User: The target is the HTH LytTR-type domain of the positive alginate biosynthesis regulatory protein from Pseudomonas aeruginosa.

Target sequence: ISARTRKGIELIPLEEVIFFIADHKYVTLRHAQGEVLLDEPLKALEDEFGERFVRIHRNALVARERIERLQRTPLGHFQLYLKGLDGDALTVSRRHVAGVRRLMHQ

Starting binder: MSEREERVERLMEKVERLLRRHVSYSEATLRRLREVAERHADSPIFLLIYPARNRNGEPVFRRITIRPDGEQDTESQ

Predicted complex (target, then binder):
């Protein structure tokens, strides 16, 4: 059975957005009900919504309010767990680890 | 009427104006969108309009950010 998507028109509150992840030439917006593809650069989204979202990787912005925990793997990589992503984690680049830790302790 | 109800009505008027510029839509669609607007009129909301396609043929949405407090809307390029 194929997935059904709502055709044509959606109204998504910003507070329901979990992350934006850039891949190839487009950005995946993940929200409470699913994912959509946007054709715009991640930097533009960061500039407009940086108060609510934090850069965790060169290709990823996540909602600050949804950060749940940050876990270091045995190999020294950092994985970020977000409210609303059941069991899935996102990689945090080394450059962004300190900033993420700071948000979580403030 | 309440301030919240006024904000919902203003939001839906703007949504309809934007939709008329881009797509055909049904009354059922407006009722569905109004339900979201009623719950979230106090915060920014994305209006996403499909079908746009990128250069690879994949479906993408046109994004319009609507700010119900009277600030300027923004669109994706």

All structures and binding effects here are computed predictions, not experimental measurements.

What does Glu58→Tyr do in the binder's second strand?

Model: Glu58 hydrogen-bonds to target Tyr26, and replacing it has a neutral predicted effect. Tyrosine only grazes target Leu37, suggesting that the bond is dispensable. The parent sequence stays.

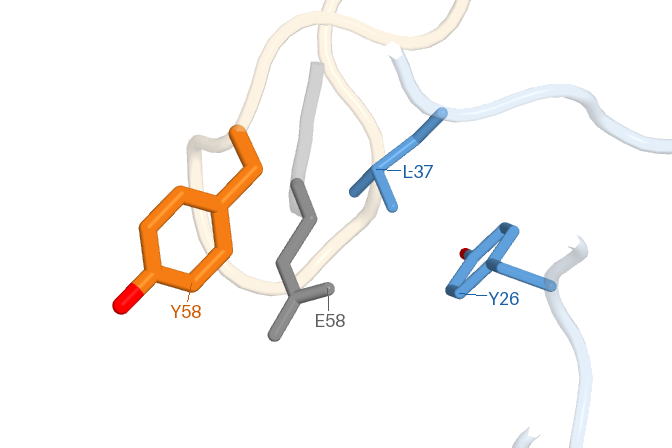
Glu58→Tyr near target Tyr26 and Leu37, with the old side chain gray, the new one orange and target residues blue. Here and below, any dashes link polar atoms that lie close in one sampled model; the text follows the consensus of the predictions, so the two can differ.

User: And Phe46→Asp, in the first strand?

Model: Phe46 pairs its backbone with target Ile12 and rests against target Leu14, Val17, Phe20, Leu29 and Phe49. The predicted effect is strongly negative, and no reliable binding arrangement emerges. This hydrophobic patch probably cannot accommodate a buried charge.

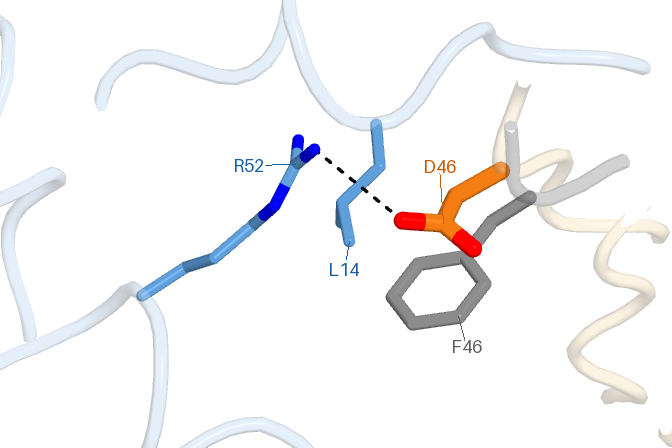
Phe46→Asp with target Leu14 and Arg52, the old binder overlaid on the new pose.

User: What about Thr74→Glu?

Model: This loop threonine hydrogen-bonds to target Glu48. The predicted effect is probably negative. Glutamate loses that bond and puts two negative charges together, which may repel.

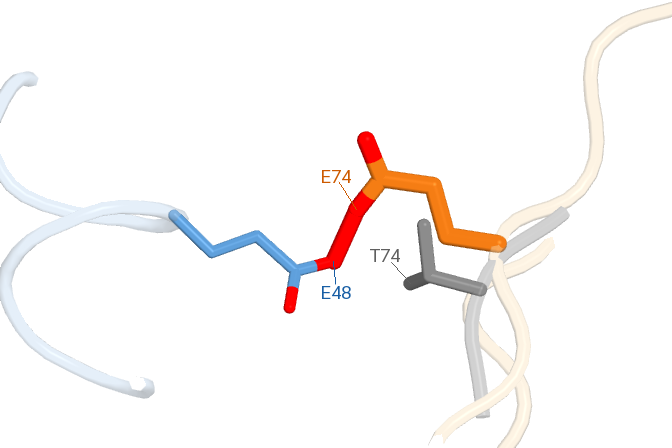
Thr74→Glu beside target Glu48.

User: How does Glu58→Met fare?

Model: The residue bonded to target Tyr26 is replaced again, with a neutral predicted effect. Methionine leans on target Leu37 instead, so this position appears tolerant.

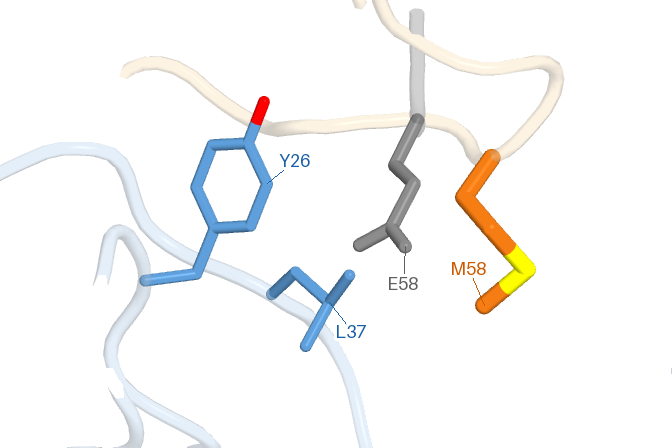
Glu58→Met with target Tyr26 and Leu37.

User: And Asn54→Asp?

Model: Asn54, in the first strand, brushes target Tyr26 and Asp39. Here the predicted effect is negative. Aspartate finds no stable contact, and binder Phe61 loses its backbone bond to target Leu37. Repulsion from Asp39 is a plausible cause.

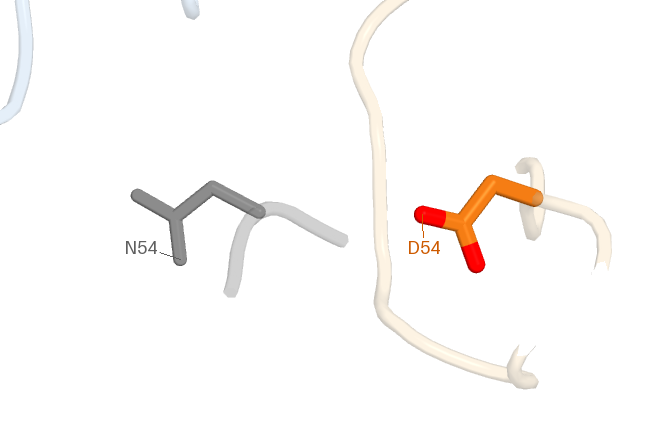
Asn54→Asp, the old binder overlaid on the new pose, with no target residue near enough to draw.

User: What happens with Tyr50→His?

Model: Tyr50, also in the first strand, lies against target Gly8 and bonds to it through the backbone. The predicted effect is neutral. Histidine keeps the backbone bond, which needs no particular ring.

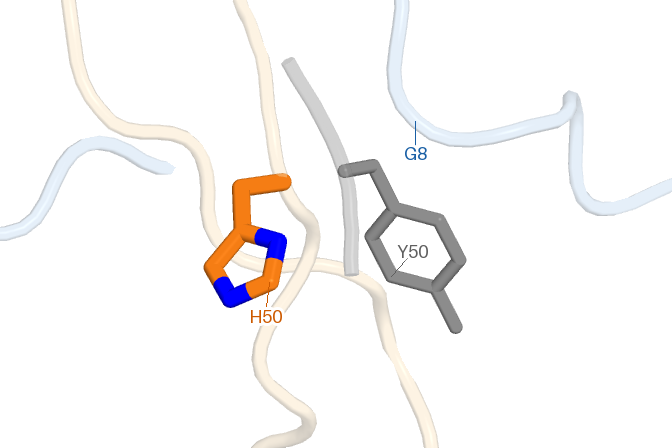
Tyr50→His beside target Gly8.

User: What about Asn54→Lys?

Model: Replacing the asparagine near target Tyr26 and Asp39 gives a neutral prediction this time. Lysine merely skims Tyr26, so positive charge seems tolerated but unrewarded. The starting binder remains the parent sequence.

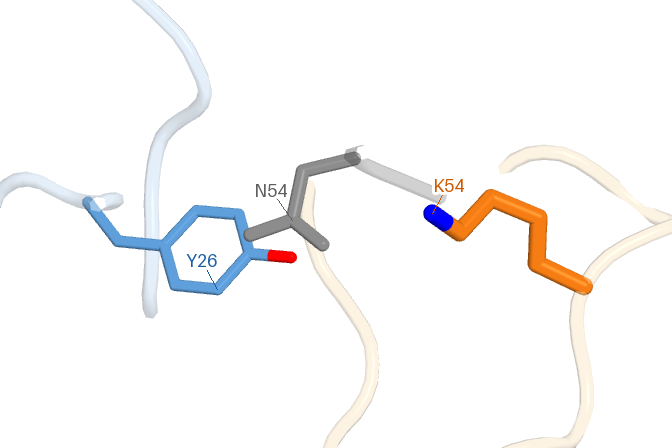
Asn54→Lys with target Tyr26, the old binder overlaid on the new pose.

User: And Leu47→Tyr?

Model: Leu47, in the first strand, contacts target Leu11. The predicted effect is strongly positive, and this variant becomes the parent sequence.

The strand shifts by one residue along the target. Tyr47 takes over Phe46's role, pairing with the backbone of target Ile12 and covering target Leu14, Val17, Phe20, Leu29 and Phe49. Binder Phe46 moves onto target Leu11, while binder Ile45 pairs with target Leu14. The gain may owe more to this new alignment than to tyrosine itself.

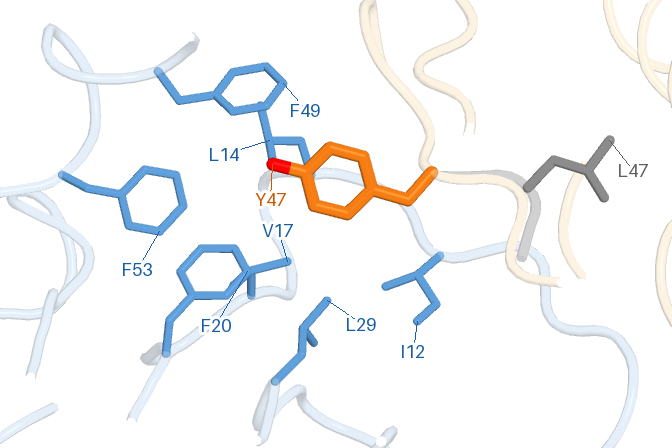
Leu47→Tyr with target Ile12, Leu14, Val17, Phe20, Leu29, Phe49 and Phe53, the old binder overlaid on the new pose.

User: What does Phe46→Val do now?

Model: Phe46 now covers target Leu11, Ile12 and Pro13. The replacement is predicted to be neutral. Valine still reaches Leu11 and Pro13, so a smaller hydrophobic group apparently suffices.

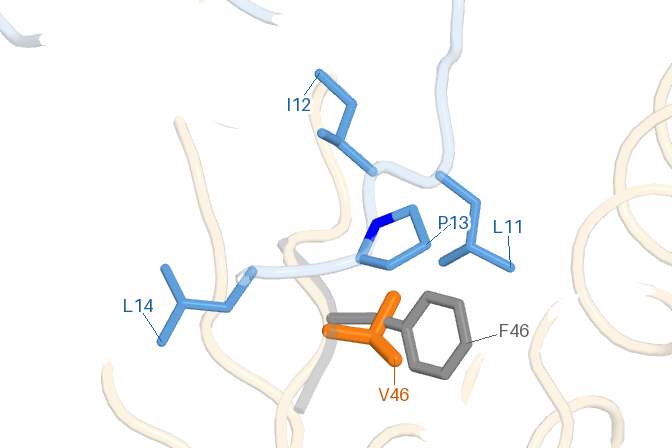
Phe46→Val with target Leu11, Ile12, Pro13 and Leu14.

User: And Phe61→Trp?

Model: Phe61, in the second strand, touches target Gly8 and Leu37. The predicted effect is negative. Tryptophan spreads across target Thr5 to Gly8, Val36 and Leu37, adding a backbone bond to Leu37. These contacts do not explain the loss, though bulk beside the target loop may be costly.

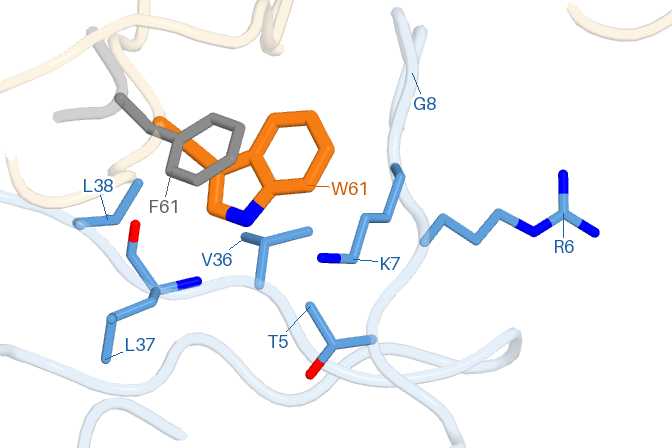
Phe61→Trp with target Thr5 to Gly8 and Val36 to Leu38.

User: How about His40→Tyr?

Model: His40, in the second helix, sits against target Pro13 and hydrogen-bonds to target Glu16. The prediction is neutral, probably because tyrosine preserves both interactions.

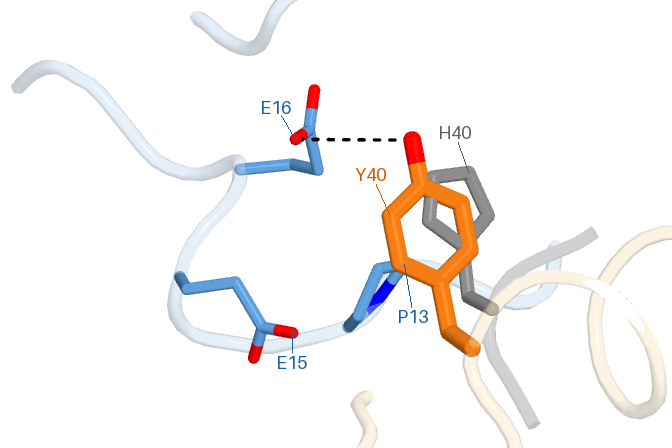
His40→Tyr with target Pro13, Glu15 and Glu16.

User: What about Ser24→Leu/Val36→Tyr/Phe46→Tyr?

Model: In the binder, loop residue Ser24 grazes target Ile9, helical Val36 touches target Leu11, and Phe46 covers target Leu11 to Pro13. The combined predicted effect is neutral, so the parent sequence stays. Leu24 and Tyr46 keep the old contacts. Tyr36 adds target Pro13 and a bond to target Glu16, while binder His40 loses its own bond to Glu16, possibly an even trade.

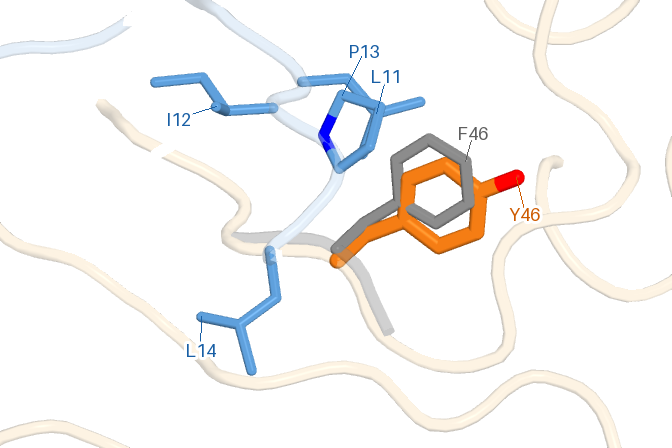
Phe46→Tyr with target Leu11, Ile12, Pro13 and Leu14.

User: And Phe61→Asn?

Model: Removing the ring that touches target Gly8 and Leu37 has a positive predicted effect, and this variant becomes the parent sequence. Asparagine contacts target Val36 and hydrogen-bonds to the backbone of Leu37. A compact amide may suit this stretch of backbone better than an aromatic ring.

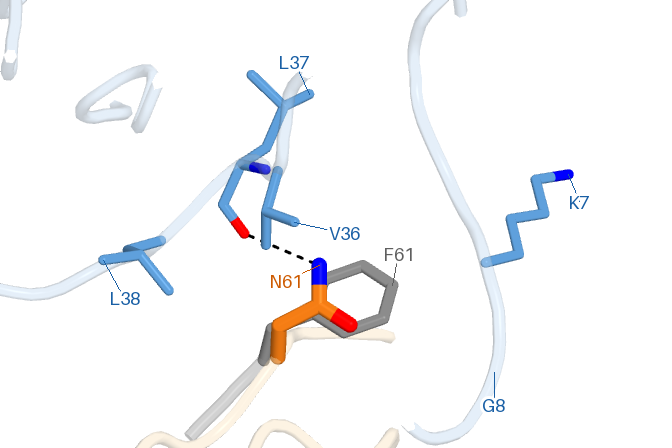
Phe61→Asn with target Lys7, Gly8 and Val36 to Leu38.

User: What does Ser76→Asn do?

Model: Ser76, in the binder's tail, has only slight contact with target Glu40. The predicted effect is neutral. Asparagine bonds to target Glu48, but competition from water may leave such a bond worth little.

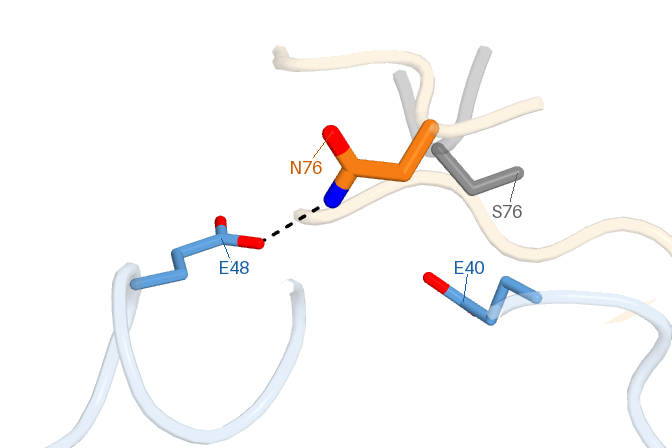
Ser76→Asn with target Glu40 and Glu48.

User: How does His40→Phe/Leu48→Asn/Thr65→Met fare?

Model: His40 bonds to target Glu16, first-strand Leu48 skims target Ile9 to Leu11, and second-strand Thr65 bonds to target Glu48 and touches target Phe49. The predicted effect is strongly negative, with no dependable pose. Losing hydrogen-bonding side chains while making the strand more polar could be responsible, but no single replacement can be blamed.

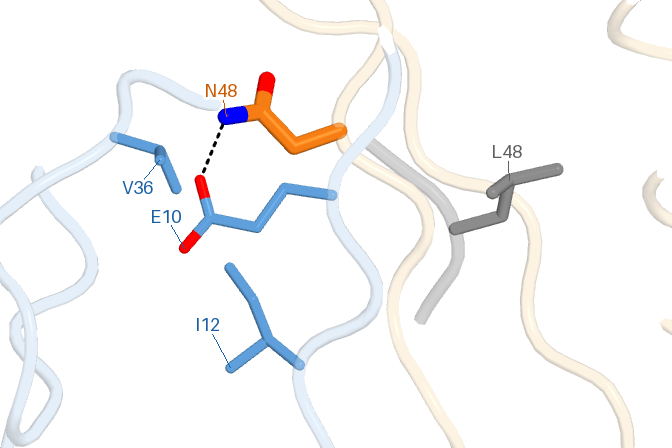
Leu48→Asn with target Glu10, Ile12 and Val36, the old binder overlaid on the new pose.

User: And Ser43→Ala?

Model: This loop serine hydrogen-bonds to target Glu15. The replacement comes out neutral in the prediction. Alanine only brushes target Pro13 and Glu15, so the bond seems optional, or is offset by a new salt bridge from binder Arg67 to target Glu48.

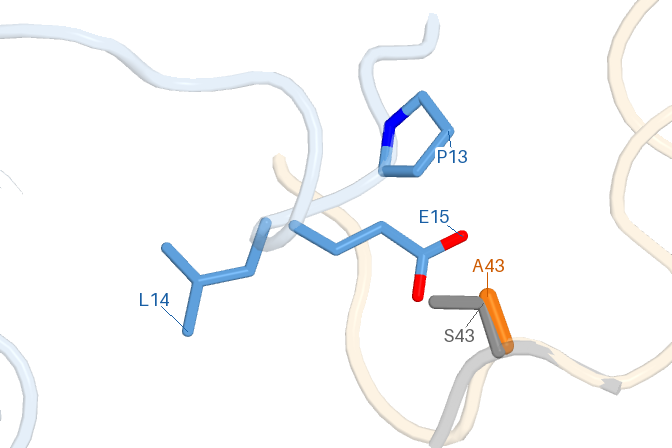
Ser43→Ala with target Pro13, Leu14 and Glu15.

User: What about Asn61→Tyr?

Model: Asn61 touches target Val36 and bonds to the backbone of target Leu37. The predicted effect is negative. Tyrosine reaches target Arg6 to Gly8, and its backbone pairs with target Leu37 and Asp39. As with tryptophan, added contacts bring no benefit, again suggesting a cost to aromatic bulk here.

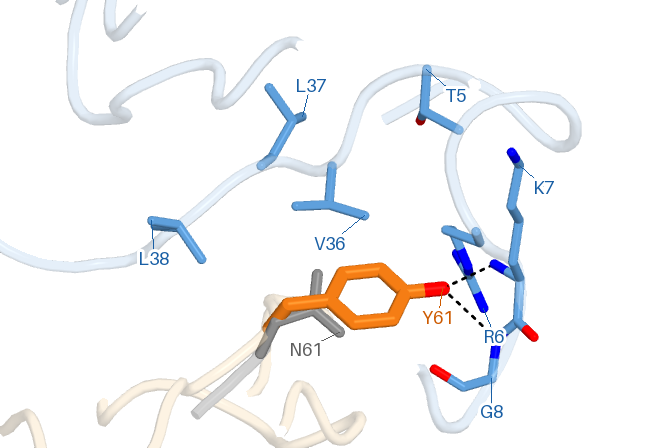
Asn61→Tyr with target Thr5 to Gly8 and Val36 to Leu38.

User: And Leu19→Trp?

Model: Leu19, in the first helix, rests on target Ile9. This replacement has a negative predicted effect. Tryptophan still touches Ile9, but binder Thr29 loses that contact, and binder Val15 and Phe46 lose target Leu11 and Ile12, respectively. The large ring may displace its neighbours.

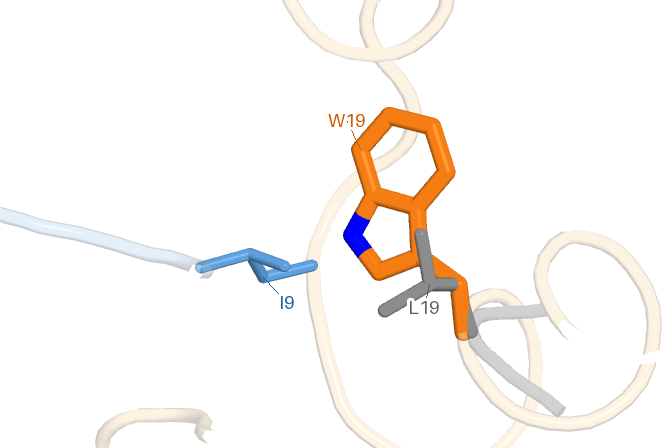
Leu19→Trp beside target Ile9.

User: What happens with Thr29→Val/Tyr47→Leu/Asn61→Gln?

Model: Thr29, in the second helix, touches target Ile9, Tyr47 covers the hydrophobic patch, and Asn61 bonds to target Leu37. The predicted effect is positive, making this variant the parent sequence.

Val29 meets Ile9 with a fully nonpolar side chain. Gln61 still touches target Val36 but bonds to the backbone of target Gly8. Leu47, although the original residue, keeps the shifted alignment, pairing with target Ile12 and contacting target Leu14 and Phe49. Tyrosine is therefore unnecessary for that alignment in this sequence, but the gain cannot be assigned to any one replacement.

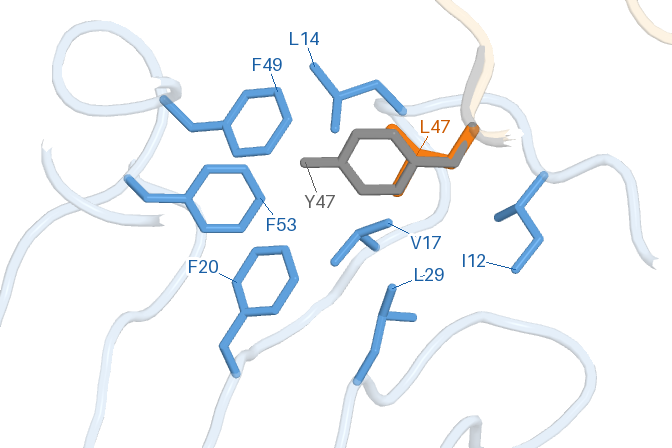
Tyr47→Leu with target Ile12, Leu14, Val17, Phe20, Leu29, Phe49 and Phe53.

User: Which design is best overall, and what does this target want?

Model: That variant is best, with a strongly positive predicted effect relative to the start, although it differs only by Thr29→Val/Phe61→Gln.

Final binder: MSEREERVERLMEKVERLLRRHVSYSEAVLRRLREVAERHADSPIFLLIYPARNRNGEPVQRRITIRPDGEQDTESQ

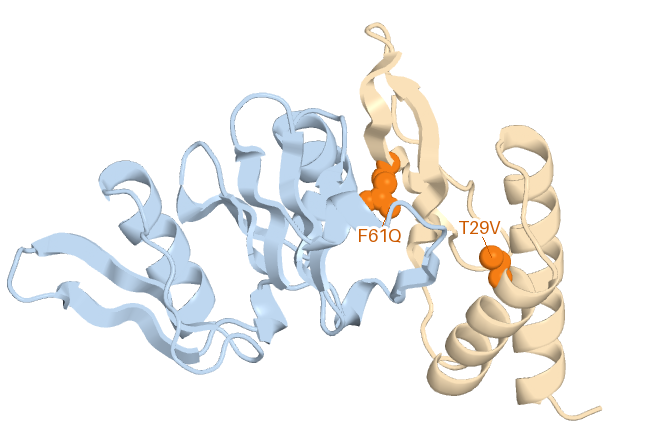
The final complex, with the target pale blue, the binder pale orange and side chains that differ from the start as orange spheres.

The predictions favor a binder strand whose positions 45, 47 and 49 pair with the backbones of target Leu14, Ile12 and Glu10. Position 47 suits a largely hydrophobic side chain, leucine or tyrosine, facing target Leu14 and Phe49, while position 46 accepts valine or a ring over target Leu11 and Pro13. Moderate aliphatic side chains at binder positions 19, 29 and 33 surround target Ile9, and an amide is favored at 61 for bonding to target backbone. Around this core, binder His40, Arg63, Thr65 and Thr74 offer hydrogen bonds or positive charge to target Glu16, Glu40 and Glu48.

The predictions disfavor charge in the hydrophobic patch, acidic residues near target Asp39 and probably Glu48, tryptophan at binder position 19, and aromatic rings at 61, even when they add contacts.